# Antibody Fv design against a Sediminibacterium winged helix-turn-helix regulator

The target is a winged helix-turn-helix transcriptional regulator from Sediminibacterium, possibly a single domain of the protein. The site is mostly helical, with a few loop residues, and mixes charged, polar and nonpolar side chains.

Target sequence: MVTTNFNSRFIDNPLNCPVTRAMSIIGGKWKPIILNCIGDKQIRFGKLNQIIPSISNKVLSSELKEMENFGLIKRVEYTEMPPRVEYSLTTAGKTLLPILHELASWGNTNTAKKIIKEFA

Starting Fv: VH: EVQLVESGGGLIQPGGSLRLSCSASEFEIRYYWMTWVRQAPGKGLEWVSIIYGLGATFYADSVKGRFSISRDDSRNTLYLQMNSLRAEDTAVYYCARVGYGFFSGLGNFAIDIWGQGTMVTVSS VL: QSALTQPPSASGSPGQSVTISCTGTRSYDIRDKPVSWYQQHPGKAPKLIISENSYRPSGVPARFSGSKSGNRASLTVSGLQTEDEADYYCSSYDNSLHRFVFGTGTKVTVL

This is the structural model for those sequences.
Amino acid sequence: MVTTNFNSRFIDNPLNCPVTRAMSIIGGKWKPIILNCIGDKQIRFGKLNQIIPSISNKVLSSELKEMENFGLIKRVEYTEMPPRVEYSLTTAGKTLLPILHELASWGNTNTAKKIIKEFA
Amino acid sequence: EVQLVESGGGLIQPGGSLRLSCSASEFEIRYYWMTWVRQAPGKGLEWVSIIYGLGATFYADSVKGRFSISRDDSRNTLYLQMNSLRAEDTAVYYCARVGYGFFSGLGNFAIDIWGQGTMVTVSS
Amino acid sequence: QSALTQPPSASGSPGQSVTISCTGTRSYDIRDKPVSWYQQHPGKAPKLIISENSYRPSGVPARFSGSKSGNRASLTVSGLQTEDEADYYCSSYDNSLHRFVFGTGTKVTVL
Repeated sequence: MVTTNFNSRFIDNPLNCPVTRAMSIIGGKWKPIILNCIGDKQIRFGKLNQIIPSISNKVLSSELKEMENFGLIKRVEYTEMPPRVEYSLTTAGKTLLPILHELASWGNTNTAKKIIKEFA
Repeated sequence: EVQLVESGGGLIQPGGSLRLSCSASEFEIRYYWMTWVRQAPGKGLEWVSIIYGLGATFYADSVKGRFSISRDDSRNTLYLQMNSLRAEDTAVYYCARVGYGFFSGLGNFAIDIWGQGTMVTVSS
Repeated sequence: QSALTQPPSASGSPGQSVTISCTGTRSYDIRDKPVSWYQQHPGKAPKLIISENSYRPSGVPARFSGSKSGNRASLTVSGLQTEDEADYYCSSYDNSLHRFVFGTGTKVTVL
């Protein structure tokens, strides 16, 4: 296989770009927030909603289901009365944390803040 | 429980070297930013060094070129190699985990887990 | 080499309120930088009590509150209790220079 300089060639299929694949999995407003909120914890739906008050119950539910389907989180049900359901990151989900933290660091730079102020 | 335990502190002469270790339990350090913060006796907190989850390292000007932060993910252990030690390096050294807080929507990095510290004394 | 300035001490009687300031300097402005606060009892490690100017992590008593206006952040301890006697440090993370900056520290005494 011959690798080429990414900047010197066009992308003939966007999904062949590893960055594009990553963004198709974690792109959007909520999945990065939810992943970081869960972190190393086991946490209930209600607690996630409390931490992220701007997300509706409907949206949080659909995001969690999609993330579970992607294999990024796991749902754990405990057999106590009343039953307790918690979410935690899978190994795959945890590997995203350091990547998201680097993105967050760049997002907190003066450069990124200036861009948002100018175009938001 | 989530815990950080430092070791390797002690008495050393100026110009000497010392390696601090920090063992983490109940979380994996490779997924987090980790930092060292020191506190000279009777003084305030001073940031020393940080290692990002993807491996980039940064240092305070007062220690750059003399100290080296590293980690061993397989042992879940953070290290601080301290070379060319000076009297002004005398301090309690804290190992710490950096978390990302974003309740306000843009968030910030803050130290959410601290070890109990290990004392380093640099004296003739 | 602290870039954030705090008063060296503050005091209050049990049940009163104490407010601690944290002011950016010419070399390190906090207008656009979120501020965190740490509590440190004698002989103990620091503990995070406020992040993102005003967010209180789980387990921190509601009597601790934070705010920021311009280049000045504030920590208020209302309903002072004897266990609130400690050193308090503000801090900010500089994402451009890749470093934490700490305040000079404030010793709170409960009279």

Numbering runs sequentially along each chain and follows no antibody scheme. All structures and binding outcomes here are in silico predictions, not measurements. Each step starts from the best design so far and is compared with it.

1. Heavy-chain Y to R at position 52, in CDR-H2, is predicted to bind better. The tyrosine only rests against target E102, whereas the arginine forms a salt bridge with it and hydrogen bonds to target S105. A positive charge probably suits this acidic spot, and the mutation is kept.

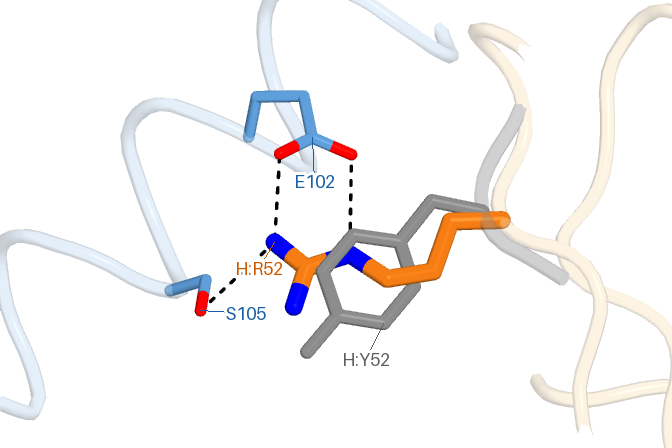
Heavy-chain Y to R at position 52 with target E102 and S105, showing the old side chain in gray, the new one in orange and target residues in blue. Only one of the repeated predictions is pictured each time, with dashes for its possible hydrogen bonds; the description keeps to bonds found in a majority of the models.

2. Heavy-chain L to S at position 106 leaves predicted affinity about the same. This CDR-H3 leucine only grazes target N108, and the serine makes no stable contact, so there seems little to lose. Heavy-chain F103 picks up packing on target C37, to no evident benefit. The leucine stays.

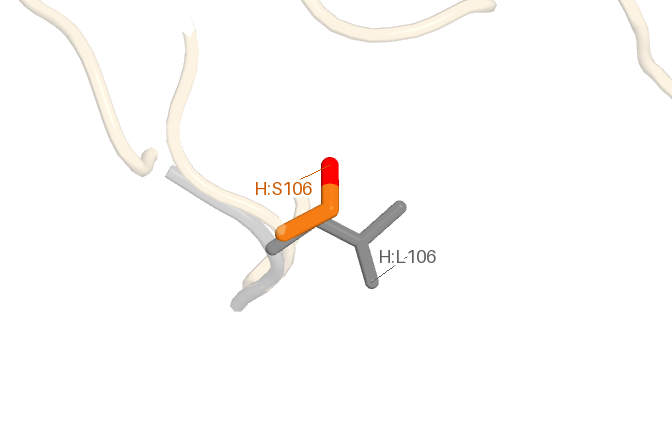
Heavy-chain L to S at position 106, with no target residue near enough to draw.

3. With heavy-chain F to L at position 103, the modelled interaction is essentially unchanged. Both side chains pack against target I51 from CDR-H3, which suggests that this nonpolar contact does not need an aromatic ring. The mutation is not kept.

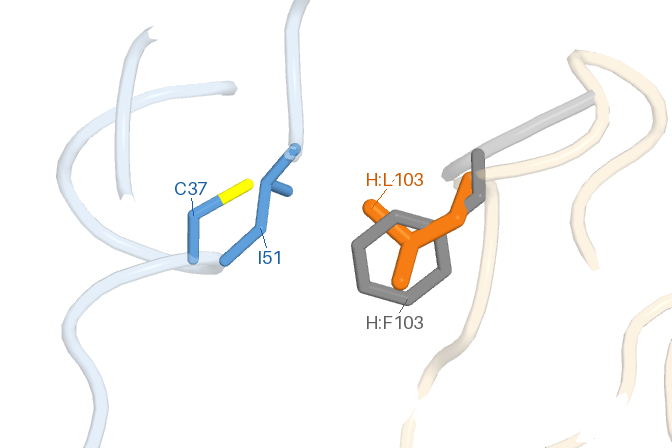
Heavy-chain F to L at position 103, with target C37 and I51.

4. Heavy-chain F to W at position 27 outperforms the best design so far in silico. The CDR-H1 phenylalanine scarcely reaches target D40, while the tryptophan packs against it. The larger ring likely closes a gap beside this target loop, and it is carried forward.

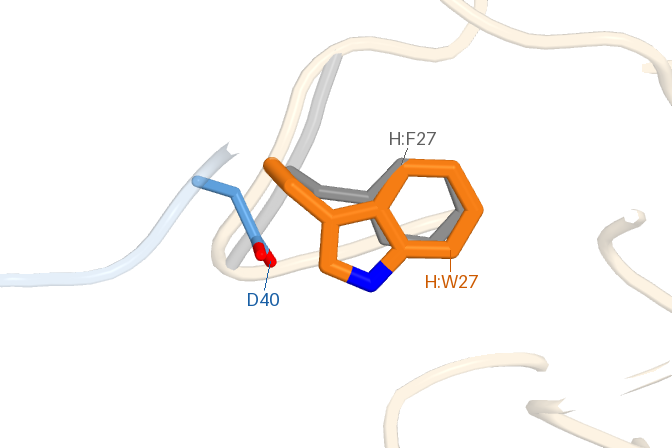
Heavy-chain F to W at position 27, with target D40.

5. Four heavy-chain mutations come together: R to F at position 30, L to K at 54, Y to F at 100 and F to W at 103. Predicted affinity is far lower. Beforehand, heavy-chain R30 brushes target P98, L54 packs on target P98 and E102, Y100 contacts target N36, H101 and A104, and F103 lies against target C37 and I51. The variant cannot be placed reliably on the target, so no single cause can be identified. All four are dropped.

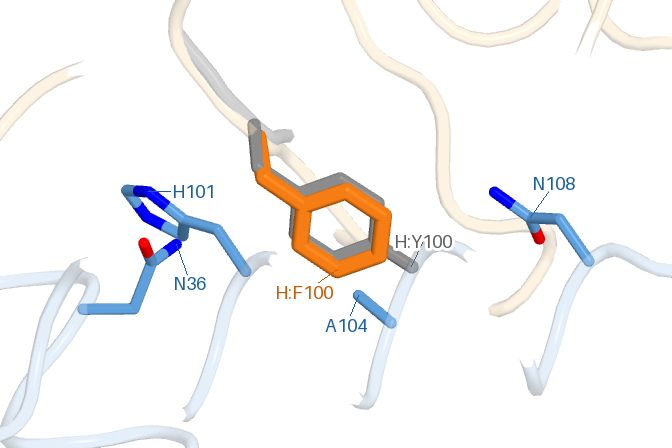
Heavy-chain Y to F at position 100, with target N36, H101, A104 and N108.

6. The heavy-chain mutations W to F at position 27, R to Y at 52 and L to Q at 106 are predicted to bind much worse. The first two undo steps 4 and 1, removing the side chains that pack on target D40 and pair with target E102. The third replaces a residue with no stable contact. The reversions are plausible causes, but the modelled complex is too uncertain to confirm this. The set is discarded.

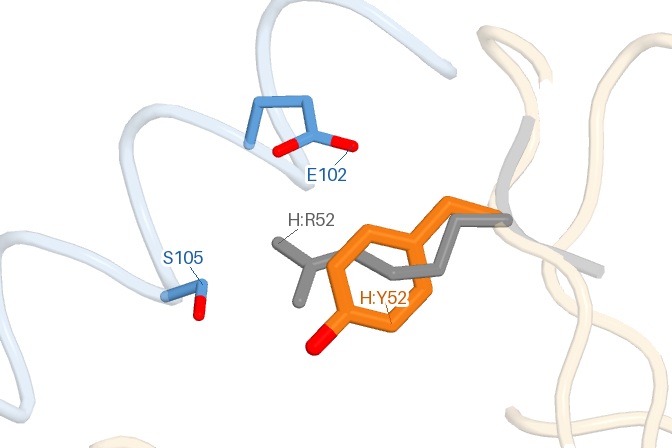
Heavy-chain R to Y at position 52, with target E102 and S105.

7. With heavy-chain W to R at position 33, Y to F at 100 and G to L at 101, the modelled interaction gets stronger. In CDR-H1, W33 packs on target H101 and S105. Its replacement still packs on H101, hydrogen bonds to that residue's backbone and to S105, and adds a salt bridge to target E102. Heavy-chain R52 and light-chain N95 give up their hydrogen bonds to S105.

In CDR-H3, F100 keeps the tyrosine's backbone hydrogen bond to target N36 and its packing on target A104, while L101 makes no stable contact. A second arginine at E102 is an appealing explanation, though this step does not isolate it. All three mutations are kept.

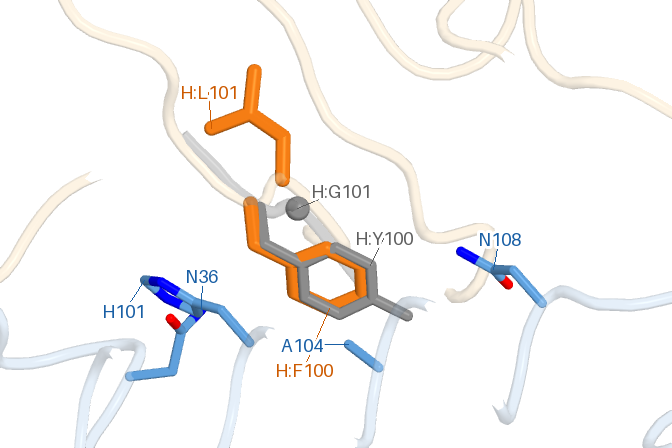
Heavy-chain Y to F at position 100 and G to L at 101, with target N36, H101, A104 and N108.

8. Heavy-chain R to Q at position 30, N to D at 108 and A to L at 110 are combined with light-chain N to D at 53. Predicted affinity is higher. None of the new residues contacts the target steadily, and of the old ones only heavy-chain N108 grazes it, at target N108. Elsewhere, heavy-chain E28 gains a salt bridge to target K94, heavy-chain Y32 packs on target L97, and light-chain N95 regains its hydrogen bond to target S105, while some other contacts lapse. The effect may be indirect, through loop shape or charge. All four are carried forward.

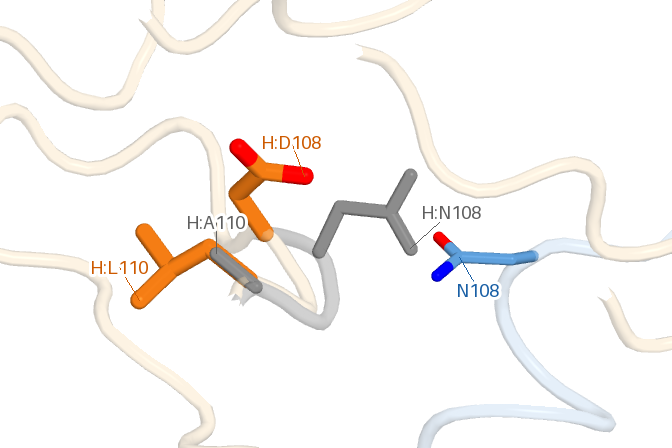
Heavy-chain N to D at position 108 and A to L at 110, with target N108.

9. Light-chain H to R at position 98 makes no real difference to predicted binding. Neither side chain engages the target from this CDR-L3 position, so the added charge apparently finds no partner. The histidine stays.

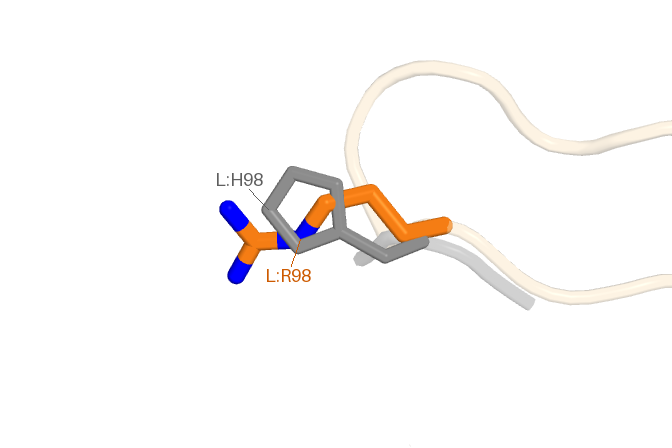
Light-chain H to R at position 98, with no target residue near enough to draw.

10. A variant with heavy-chain R to W at position 33, R to Y at 52 and L to A at 110, plus light-chain D to N at 29, underperforms by a wide margin in silico. The aromatic rings still pack against target H101, S105 and E102, but the salt bridges to E102 and the hydrogen bonds from heavy-chain R33 are gone. The other two positions make no stable contact before or after. Losing the arginines is the likeliest cause, and a new salt bridge from light-chain D32 to target K117 does not make up the loss. None of the mutations is kept.

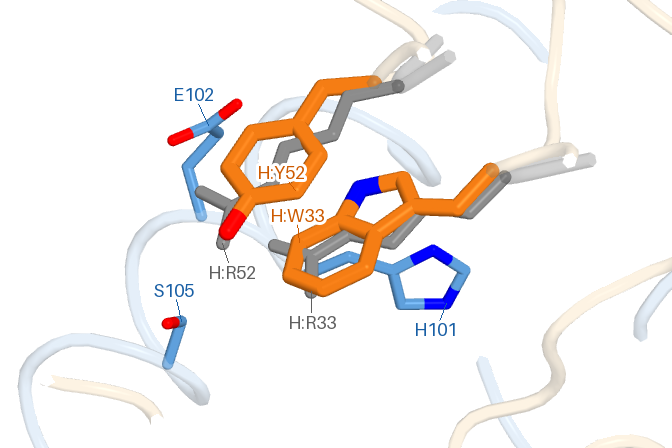
Heavy-chain R to W at position 33 and R to Y at 52, with target H101, E102 and S105.

11. With heavy-chain R to V at position 52 alone, the modelled interaction gets much weaker. The short, neutral valine hardly reaches target E102 and cannot form a salt bridge. Heavy-chain R33 also loses its hold on target H101 and S105, which suggests that R52 helps to seat the other arginine. R52 is retained.

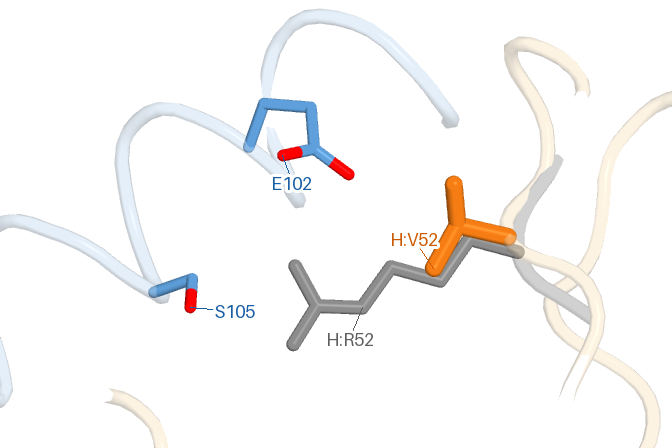
Heavy-chain R to V at position 52, with target E102 and S105.

12. Light-chain K to I at position 33 performs about equally in silico. This CDR-L1 position has no lasting target contact with either residue, consistent with its tolerating a switch from charged to nonpolar. The best design so far is unchanged.

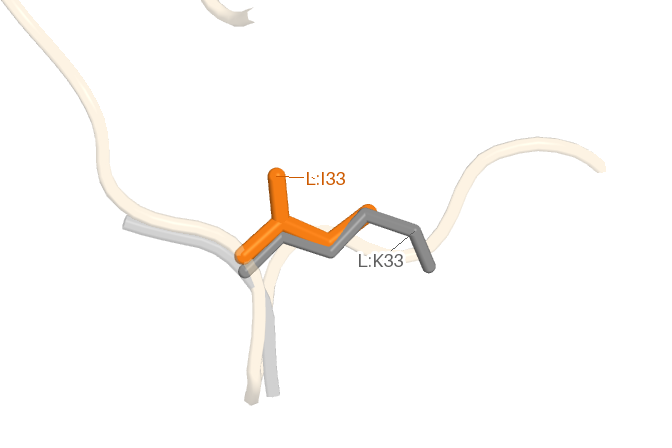
Light-chain K to I at position 33, with no target residue near enough to draw.

13. Heavy-chain F to V at position 102, together with light-chain K to I at 33 and H to R at 98, is predicted to bind better. Heavy-chain F102 packs on target I33, whereas V102 makes a backbone hydrogen bond to target K41. The surrounding CDR-H3 contacts rearrange: L101 now packs on target I33 and N36, and G105 pairs its backbone with that of target I51. Heavy-chain F100 loses its hydrogen bond to N36, and F103 leaves I51.

The light-chain mutations still make no stable contact and were each neutral alone. The smaller valine is therefore the probable driver, perhaps by letting the loop settle differently. All three are kept.

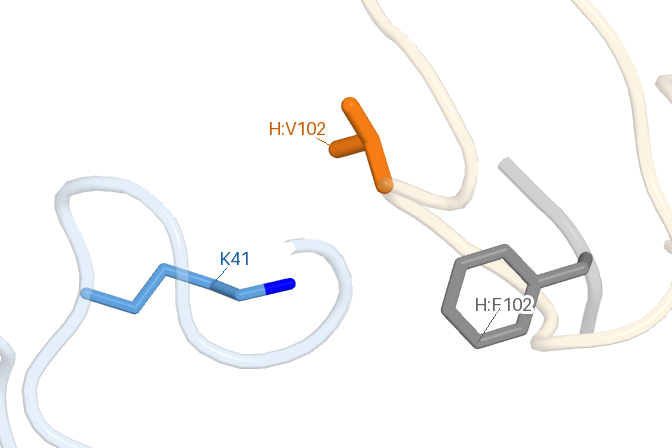
Heavy-chain F to V at position 102 with target K41, the old binder laid onto the new pose.

14. For heavy-chain F to D at position 100, predicted affinity is much lower. The phenylalanine packs on target N36, H101 and A104, while the aspartate only skims N36. Heavy-chain L101 also comes away from target I33 and N36, and L54 from target I99. A small, charged side chain seems a poor fit where a broad nonpolar ring sat. F100 stays.

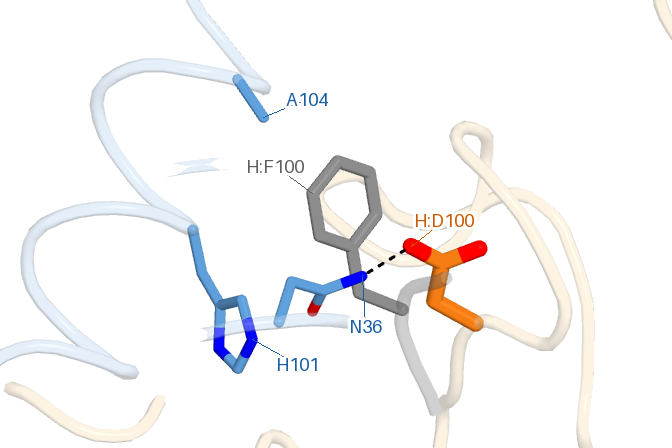
Heavy-chain F to D at position 100, with target N36, H101 and A104.

15. Heavy-chain V to Y at position 102 is predicted to bind worse. The tyrosine packs on target I33, as the earlier phenylalanine did, and the backbone hydrogen bond to target K41 disappears. Heavy-chain L101 loses its packing, while F100 and F103 recover their earlier contacts. Both aromatic residues tried here thus appear to hold CDR-H3 in a less favorable arrangement. The valine is retained.

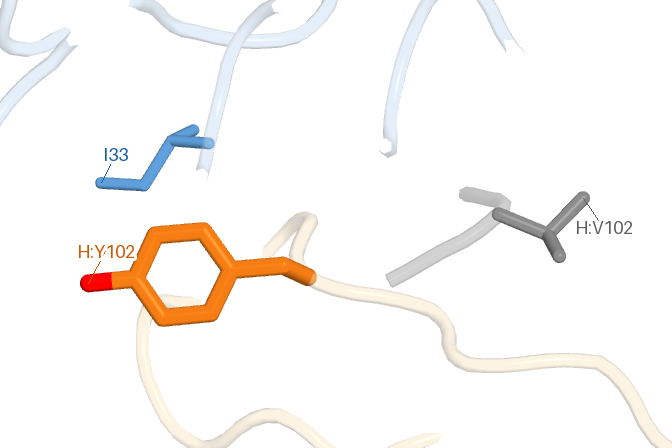
Heavy-chain V to Y at position 102 with target I33, the old binder laid onto the new pose.

16. Heavy-chain Y to E at position 32, L to G at 106 and F to Y at 109 are joined by light-chain N to R at 95. The modelled interaction gets far weaker. Three of the replaced residues sit in the interface: heavy-chain Y32 contacts target L97 and the D40 backbone, heavy-chain F109 packs on target H101 and A104, and light-chain N95 contacts target S105 and N108. A glutamate near D40 could be repelled, but with no dependable model of the complex the cause stays open. The set is dropped.

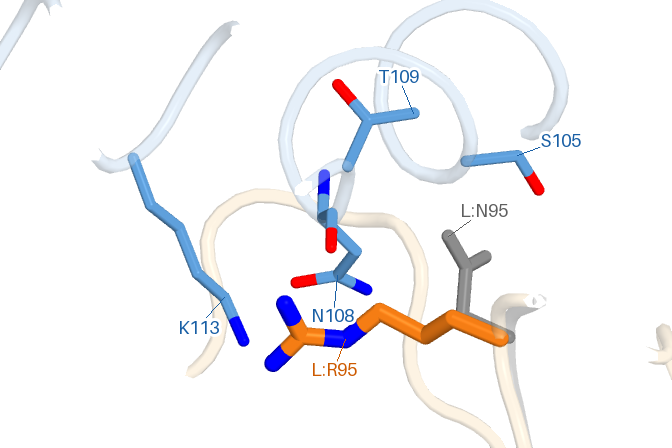
Light-chain N to R at position 95 with target S105, N108, T109 and K113, the variant laid onto the earlier design's pose.

17. Heavy-chain F to L at position 100, S to G at 104 and F to V at 109 together underperform heavily in silico. L100 still packs on target N36 and H101 but misses target A104, and V109 loses the phenylalanine's packing on both H101 and A104. G104 gives up only glancing contact with target C37 and I51. Heavy-chain L101 and V102 lose their contacts too. Shrinking both rings probably leaves the target helix poorly covered, although the three effects cannot be separated. None is kept.

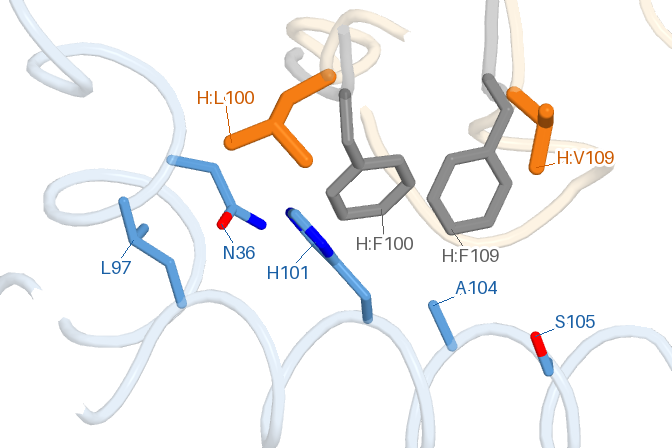
Heavy-chain F to L at position 100 and F to V at 109, with target N36, L97, H101, A104 and S105.

The best design overall comes from step 13 and accumulates the mutations of steps 1, 4, 7, 8 and 13. It is predicted to bind far better than the starting Fv, and its interface is modelled with confidence.

Final Fv: VH: EVQLVESGGGLIQPGGSLRLSCSASEWEIQYYRMTWVRQAPGKGLEWVSIIRGLGATFYADSVKGRFSISRDDSRNTLYLQMNSLRAEDTAVYYCARVGFLVFSGLGDFLIDIWGQGTMVTVSS VL: QSALTQPPSASGSPGQSVTISCTGTRSYDIRDIPVSWYQQHPGKAPKLIISEDSYRPSGVPARFSGSKSGNRASLTVSGLQTEDEADYYCSSYDNSLRRFVFGTGTKVTVL

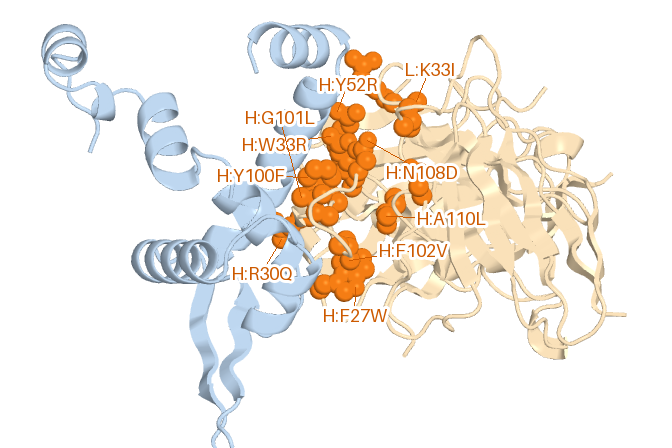
The whole final complex, with the target in pale blue, the binder in pale orange and side chains that differ from the start as orange spheres.

The predictions favor a heavy-chain interface centered on the target helix that carries H101, E102, A104 and S105. Target E102 calls for long, positive side chains, with arginine at heavy-chain 52 best supported and another at 33 alongside it. Target H101 and A104 suit broad nonpolar rings, supplied by heavy-chain F100 and F109. Near target D40, tryptophan is preferred to phenylalanine at heavy-chain 27. At heavy-chain 102, a compact valine is favored, apparently leaving room for L101 to pack on target I33.

Supporting contacts, not tested singly, come from heavy-chain E28 with target K94, Y31 and L54 around target P98, Y32 and R97 with target D40, and light-chain N95 with target S105. The predictions argue against neutral replacements for heavy-chain R52, aspartate at 100, aromatic rings at 102, and shrinking 100 and 109 together. The single substitutions tried at heavy-chain 103 and 106 and light-chain 33 and 98 make little difference to predicted affinity.